# Designing a minibinder against a pyridoxamine 5'-phosphate oxidase family protein

The target is a pyridoxamine 5'-phosphate oxidase family protein from Flavobacteriaceae.

Target sequence: MSEKIVKEEYLKILRSNYIARLAYVANNTPYIVPITYYYNEKENIIISYSNEGHKINAMRLNNSVSIQIDEIDSLDQWKTLLLIGEFEELNGSEAKMYLHSFAKNVKMILAEKESKKPEVINSFSNKVNSGSIPIVYRIKIQDFFGRKQSK

Starting binder: MIRIIIDPESIDALEDLVDRLARDDNVEVQVQQLYEDEDGNLSVRIRYRKNGVDYEVIFRFPRR

Computed backbone of the complex, before any changes:
């Protein structure tokens, strides 16, 4: 049976991953999209980027979001984490303040992580228009819920 | 946009770039992303603007 995860384990999941599913609401409809992210533990925030579009416009109007992060090895072996938080746009100077945290997170992932299957994130992150202005944003984490199953 | 692809032997090249960008008052960061490329390599993308010019640096870290 699955069981709750505790805060230390929640931190490990956040630090060890770079792909998540972001949920947002637009016109009373929930949408879920994949994102790449990194976790800043000092401030307890998720940082990501996006092109302008439906997601960003929706989050500007309603900043309540949730994020799902999964570590799935098999039907009997998995961990899942749901985060509740608030969206906030960053300017390029604010984003720069997180560069050292970003590099540290990458270092940890490269040292410890086996590859994951390719996901839509690569095509999503590779859709770069020269006329597009990228938006860097953070999610301030307000609460979390986690479950795991170990057999 | 000036695009640079780097195949580093270690994380040091990324850390060096990050140090330089973080100290530069004329730099605005647009993208800082870890992702998996089409070849299965873990890759880092940093896009920034300096003096009106956009730069994109991609570090490719090979899988075993």
């Amino acid at each position: 049976m699955s069981e709750k995860i505790v805060k230390e384990e929640y931190l490990k999941i956040l630090r060890s991953n770079y792909i998540a599913r972001l949920a947002y609401v637009a016109n009373n409809t929930p949408y879920i999209v994949p994102i790449t992210y990194y976790y800043n533990e000092k401030e307890n925030i998720i940082i990501s980027y996006s092109n302008e579009g439906h997601k960003i416009n929706a989050m500007r109007l309603n900043n309540s979001v949730s994020i799902q992060i999964d570590e799935i090895d098999s039907l009997d072996q998995w961990k899942t984490l749901l985060l509740i938080g608030e969206f906030e746009e960053l300017n390029g100077s604010e984003a720069k303040m997180y560069l050292h945290s970003f590099a540290k997170n990458v270092k940890m992932i490269l040292a410890e992580k086996e590859s994951k299957k390719p996901e839509v994130i690569n095509s999503f992150s590779n859709k770069v228009n020269s006329g597009s202005i990228p938006i860097v944003y953070r999610i301030k984490i307000q609460d979390f819920f986690g479950r795991k199953q170990s057999k | 946009m000036i695009r640079i692809i780097i195949d580093p032997e270690s994380i040091d090249a990324l850390e060096d770039l990050v140090d330089r960008l973080a100290r530069d008052d004329n730099v605005e960061v647009q993208v800082q992303q870890l992702y998996e490329d089409e070849d299965g390599n873990l890759s880092v993308r940093i896009r920034y603007r300096k003096n009106g010019v956009d730069y994109e640096v991609i570090f490719r870290f090979p899988r075993r």

All structures and binding changes here are computed predictions, not measurements.

1. Glu28Thr with Glu36Val leaves predicted binding about the same. Both replacements lie in the binder's second strand. Thr28 rests against the target's Gly92, as the glutamate did, while Val36 meets the target's Tyr18 more closely and makes a backbone hydrogen bond to its Asn126. Binder Val31 and Gln33 lose contacts, which may offset this. The starting design remains the running best.

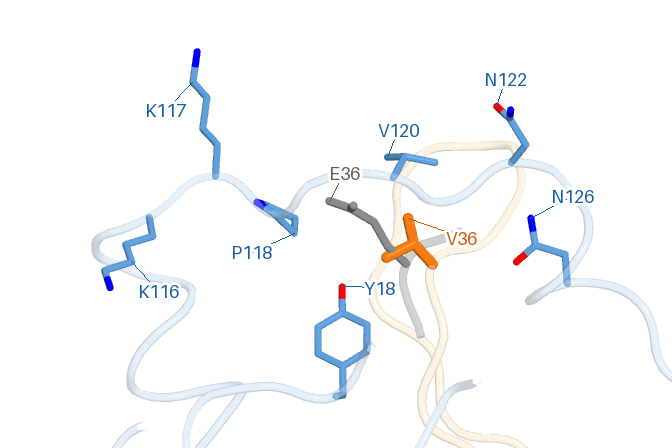
Glu36Val near the target's Tyr18 and Asn126, with the old side chain gray, the new one orange and target residues blue. In every panel, a dashed line is a polar contact in that particular model; only those that persist from model to model count as bonds in the text.

2. Leu14Met with Arg45Met gives a predicted loss. In the binder's helix, Met14 keeps the leucine's contacts with the target's Ala103 and Val106, and in the third strand Met45 reaches the target's Lys127. Binder Gln32 and Gln33 gain hydrogen bonds, but Leu21, Val27 and Glu28 lose contacts with the target's helical surface, perhaps the greater cost. Neither replacement is kept.

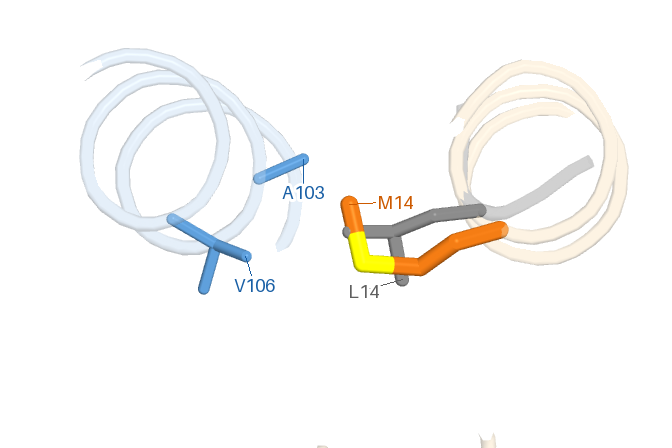
Leu14Met beside the target's Ala103 and Val106.

3. Asp37Asn with Arg45Val makes no appreciable difference to predicted binding. Position 37 has no lasting contact with the target as either residue, and Val45 gives up only the arginine's glancing approach to the target's Tyr49 and Asn126. Little seems to be at stake here, and the running best stands.

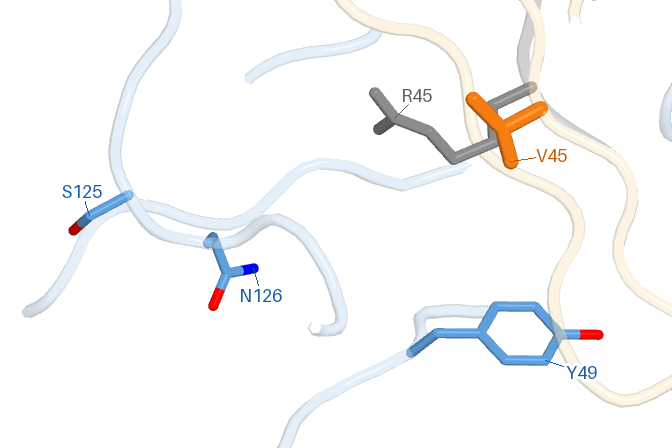
Arg45Val with the target's Tyr49, Ser125 and Asn126.

4. Asp19Lys with Gln30Thr is predicted to destabilize the complex. The helix loses the hydrogen bond from Asp19 to the target's His100, which lysine only grazes. In the second strand, the shorter Thr30 falls away from the target's Pro134. Either change could be responsible, and both are dropped.

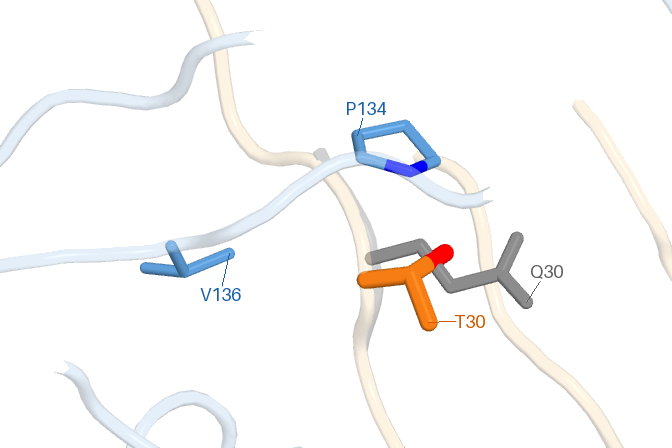
Gln30Thr next to the target's Pro134 and Val136.

5. With Asp24Asn and Asp25His, predicted binding is essentially unchanged. This binder loop holds the target's Lys96 through a backbone hydrogen bond, which Asn24 preserves, and position 25 stays marginal. Relying on the main chain probably explains why the loop can spare its negative charges. The pair is not adopted.

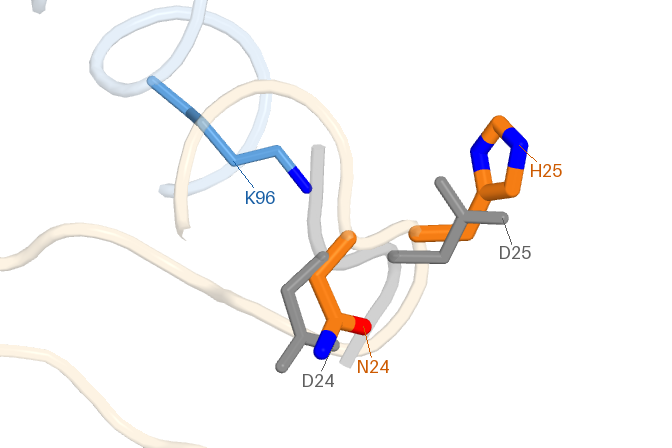
Asp24Asn and Asp25His beside the target's Lys96.

6. Ile11Arg, Glu28Thr and Leu34Glu together give a large predicted loss, and the model can no longer place the binder reliably. In the running best, Ile11 lies against the target's Lys107, and Leu34 sits among its Tyr18, Val106 and Ile109. Arginine could repel that lysine, while glutamate would put a charge in a hydrophobic patch. These are likelier causes than Thr28, which was tolerated in design 1. All are discarded.

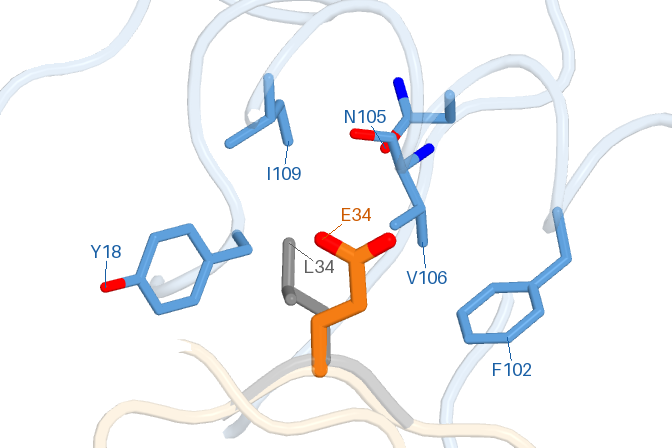
Leu34Glu laid onto the earlier pose, with the target's Tyr18, Phe102, Val106 and Ile109.

7. Ile11Ser, Leu34Asp and Leu42Ile are predicted to bind far worse, again without a trustworthy binding mode. Positions 11 and 34 once more turn polar, and the change in branching at 42 may disturb its fit with the target's Tyr18 and Leu110. The shared pattern suggests that 11, 34 or both need a hydrophobic side chain. The starting design is retained.

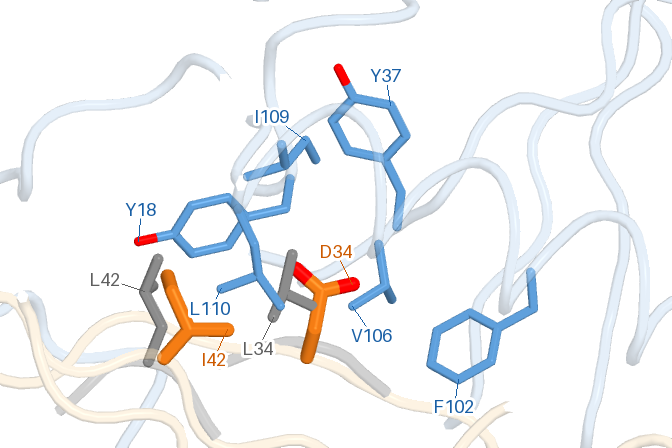
Leu34Asp and Leu42Ile laid onto the earlier pose, near the target's Tyr18, Val106, Ile109 and Leu110.

8. Ala22Val alone is neutral for predicted binding. Valine extends from the binder's helix to the target's Leu99 and His100, which alanine hardly reached. However, binder Val18 loses the target's Ala103, and contacts from Gln33 and Arg64 also lapse, so the added bulk may merely redistribute the packing. The running best is unchanged.

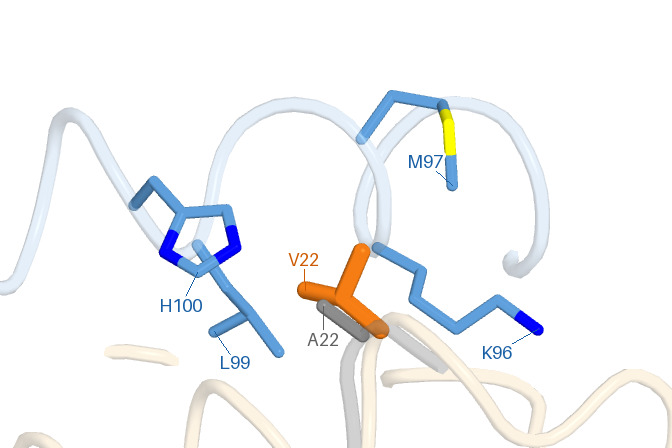
Ala22Val facing the target's Leu99 and His100.

9. Ala22Val combined with Gln30Tyr gives a predicted gain. Val22 again meets the target's Leu99 and His100. Where Gln30 lay against the target's Pro134, the tyrosine spans its Gly92 and Ile133, and binder Arg49 now reaches that isoleucine too. Since Val22 alone was neutral, the gain probably comes from the broad aromatic ring covering this surface, possibly with the valine's help. This becomes the running best.

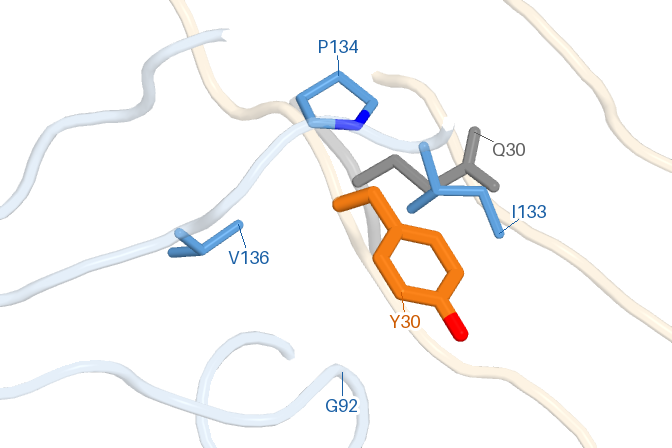
Gln30Tyr among the target's Gly92, Ile133 and Pro134.

10. Glu9Lys has no clear effect on predicted binding. Neither side chain at this binder loop position engages the target steadily, which fits the indifference to charge reversal. A new contact between binder Arg63 and the target's Pro118 brings no evident benefit, and design 9 stays in place.

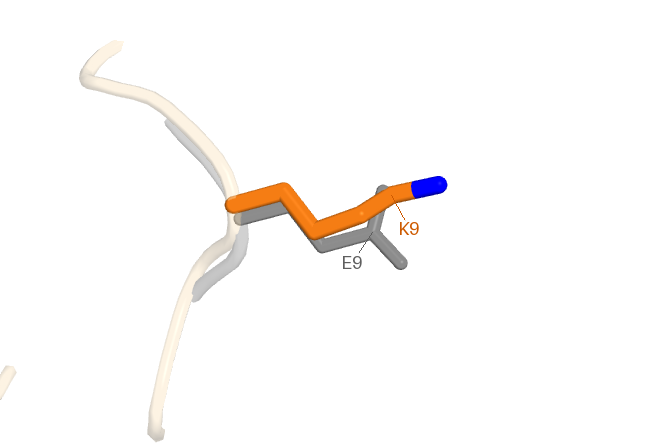
Glu9Lys, with no target residue close enough to be drawn.

11. Val18Arg with Glu38His is predicted to destabilize the complex severely. Arg18 still lies against the target's Leu99 and His100, and His38, in a loop, loses only a faint contact with the target's Asn126. The contacts alone do not explain so large a loss, but partly burying a charge where a compact hydrophobic residue sat is a plausible cause. Both are set aside.

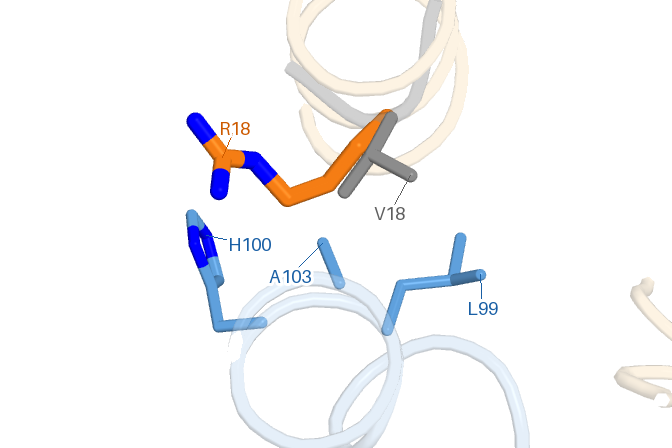
Val18Arg against the target's Leu99, His100 and Ala103.

12. Val18Asp, Tyr30Leu and Phe61Ile bring a large predicted loss and leave the binder's placement uncertain. Aspartate would put a charge beside the target's Leu99. The other replacements remove aromatic rings, one from the target's Gly92 and Ile133 and one from its Leu110. The effects cannot be separated, although either sign of charge at 18 has now accompanied a steep loss. None is kept.

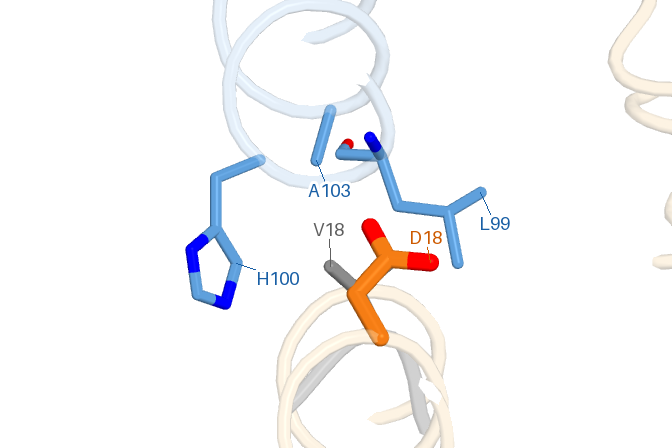
Val18Asp with the target's Leu99, His100 and Ala103.

13. Glu9Lys, Glu36Arg and Arg47Val are predicted to bind better. Lys9 remains clear of the target and was neutral alone, which points to the strand replacements. Arg36 only skims the target's Tyr18 and Asn122, while position 47 shifts from the target's Val128 to its Ile133. Valine suits both a strand and a hydrophobic neighbor, but its share of the gain is not isolated. All three enter the running best.

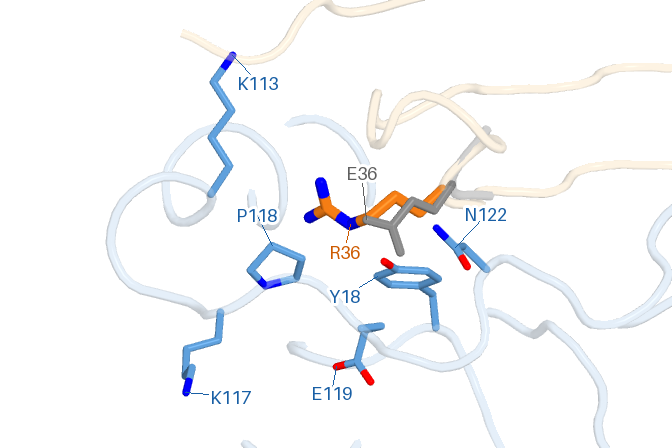
Glu36Arg near the target's Tyr18, Glu119 and Asn122.

14. A large predicted loss follows Asp24Trp, Tyr30Val and Arg36Gln. Trp24 keeps the backbone hydrogen bond to the target's Lys96, and Gln36 finds its Ile121. Val30 still touches the target's Ile133 but no longer reaches Gly92, and binder Val47 loses its hold on that isoleucine. Thinner coverage of this patch may be the cause, consistent with design 9. Design 13 remains the running best.

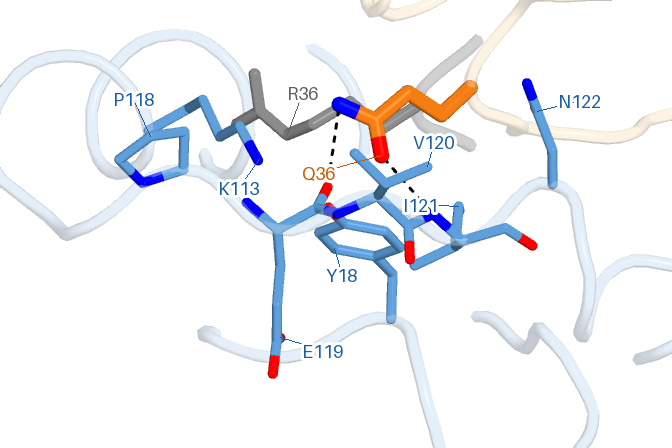
Arg36Gln beside the target's Tyr18, Ile121 and Asn122.

15. Asp19Val, Val44Phe and Arg64Lys are predicted to bind worse. Position 19 is only loosely associated with the target's His100 before and after, and the terminal Lys64 lets go of the target's Glu114. In the third strand, Phe44 keeps the target's Val106 but loses its Phe102, while binder Leu34 is parted from Val106. The ring may be too bulky for this spot. The set is dropped.

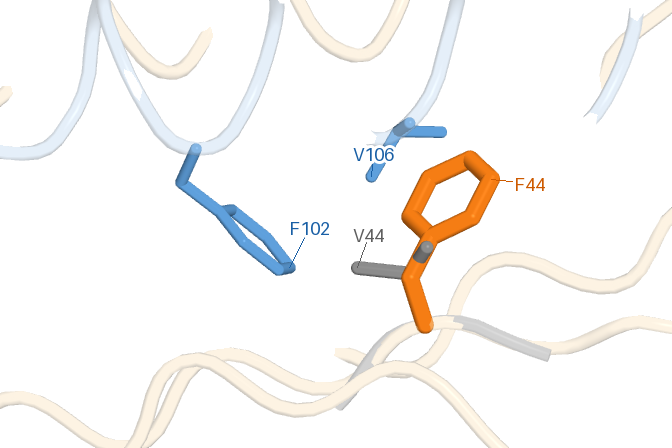
Val44Phe against the target's Phe102 and Val106.

16. Val44Ala alone is predicted to stabilize the complex. Alanine keeps the contacts with the target's Phe102 and Val106, and binder Ile11 now reaches Val106 as well. The smaller side chain probably lets the target's helix settle closer, which would also fit the loss in the design carrying Phe44. This becomes the running best.

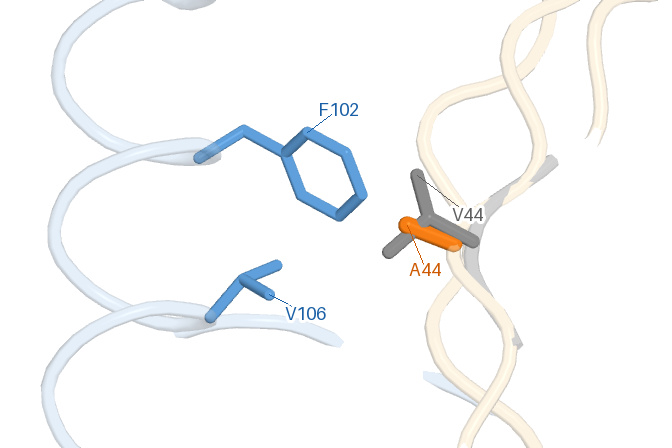
Val44Ala against the target's Phe102 and Val106.

Design 16 is the best overall and is predicted to bind far better than the start, with a confidently modelled interface. It carries Glu9Lys, Ala22Val, Gln30Tyr, Glu36Arg, Val44Ala and Arg47Val.

Final binder: MIRIIIDPKSIDALEDLVDRLVRDDNVEVYVQQLYRDEDGNLSARIVYRKNGVDYEVIFRFPRR

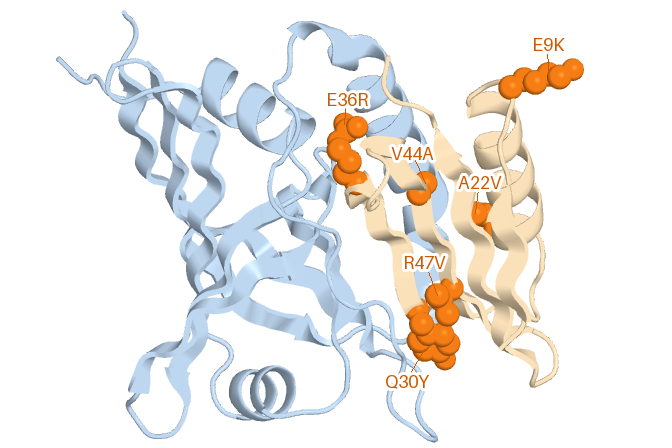
The final complex, with the target pale blue, the binder pale orange and side chains that differ from the start as orange spheres.

The predictions favor a binder that covers the target's helical face from Leu99 to Leu110 with well-fitted hydrophobic side chains. Ile11, Leu14, Val18, Leu21 and Val22 supply these from the binder's helix, and Leu34, Leu42, Ile46 and Phe61 from its strands. Position 44 does best with a small alanine against the target's Phe102 and Val106, while position 30 favors a broad tyrosine across its Gly92 and Ile133.

Polar contacts persist around this core. Binder Glu15 forms a salt bridge with the target's Lys107, Asp19 can hydrogen-bond to its His100, and Gln32 and Gln33 bond to its Tyr38, Thr36 and Tyr49. Backbone hydrogen bonds tie binder residues 24 and 27 to the target's Lys96, and residue 29 to its Gly92. Binder positions 9, 25 and 37 appear permissive. Although the losses all come from combined replacements, they argue against charge at 18, polar residues at 11 and 34, smaller side chains at 30 and bulk at 44.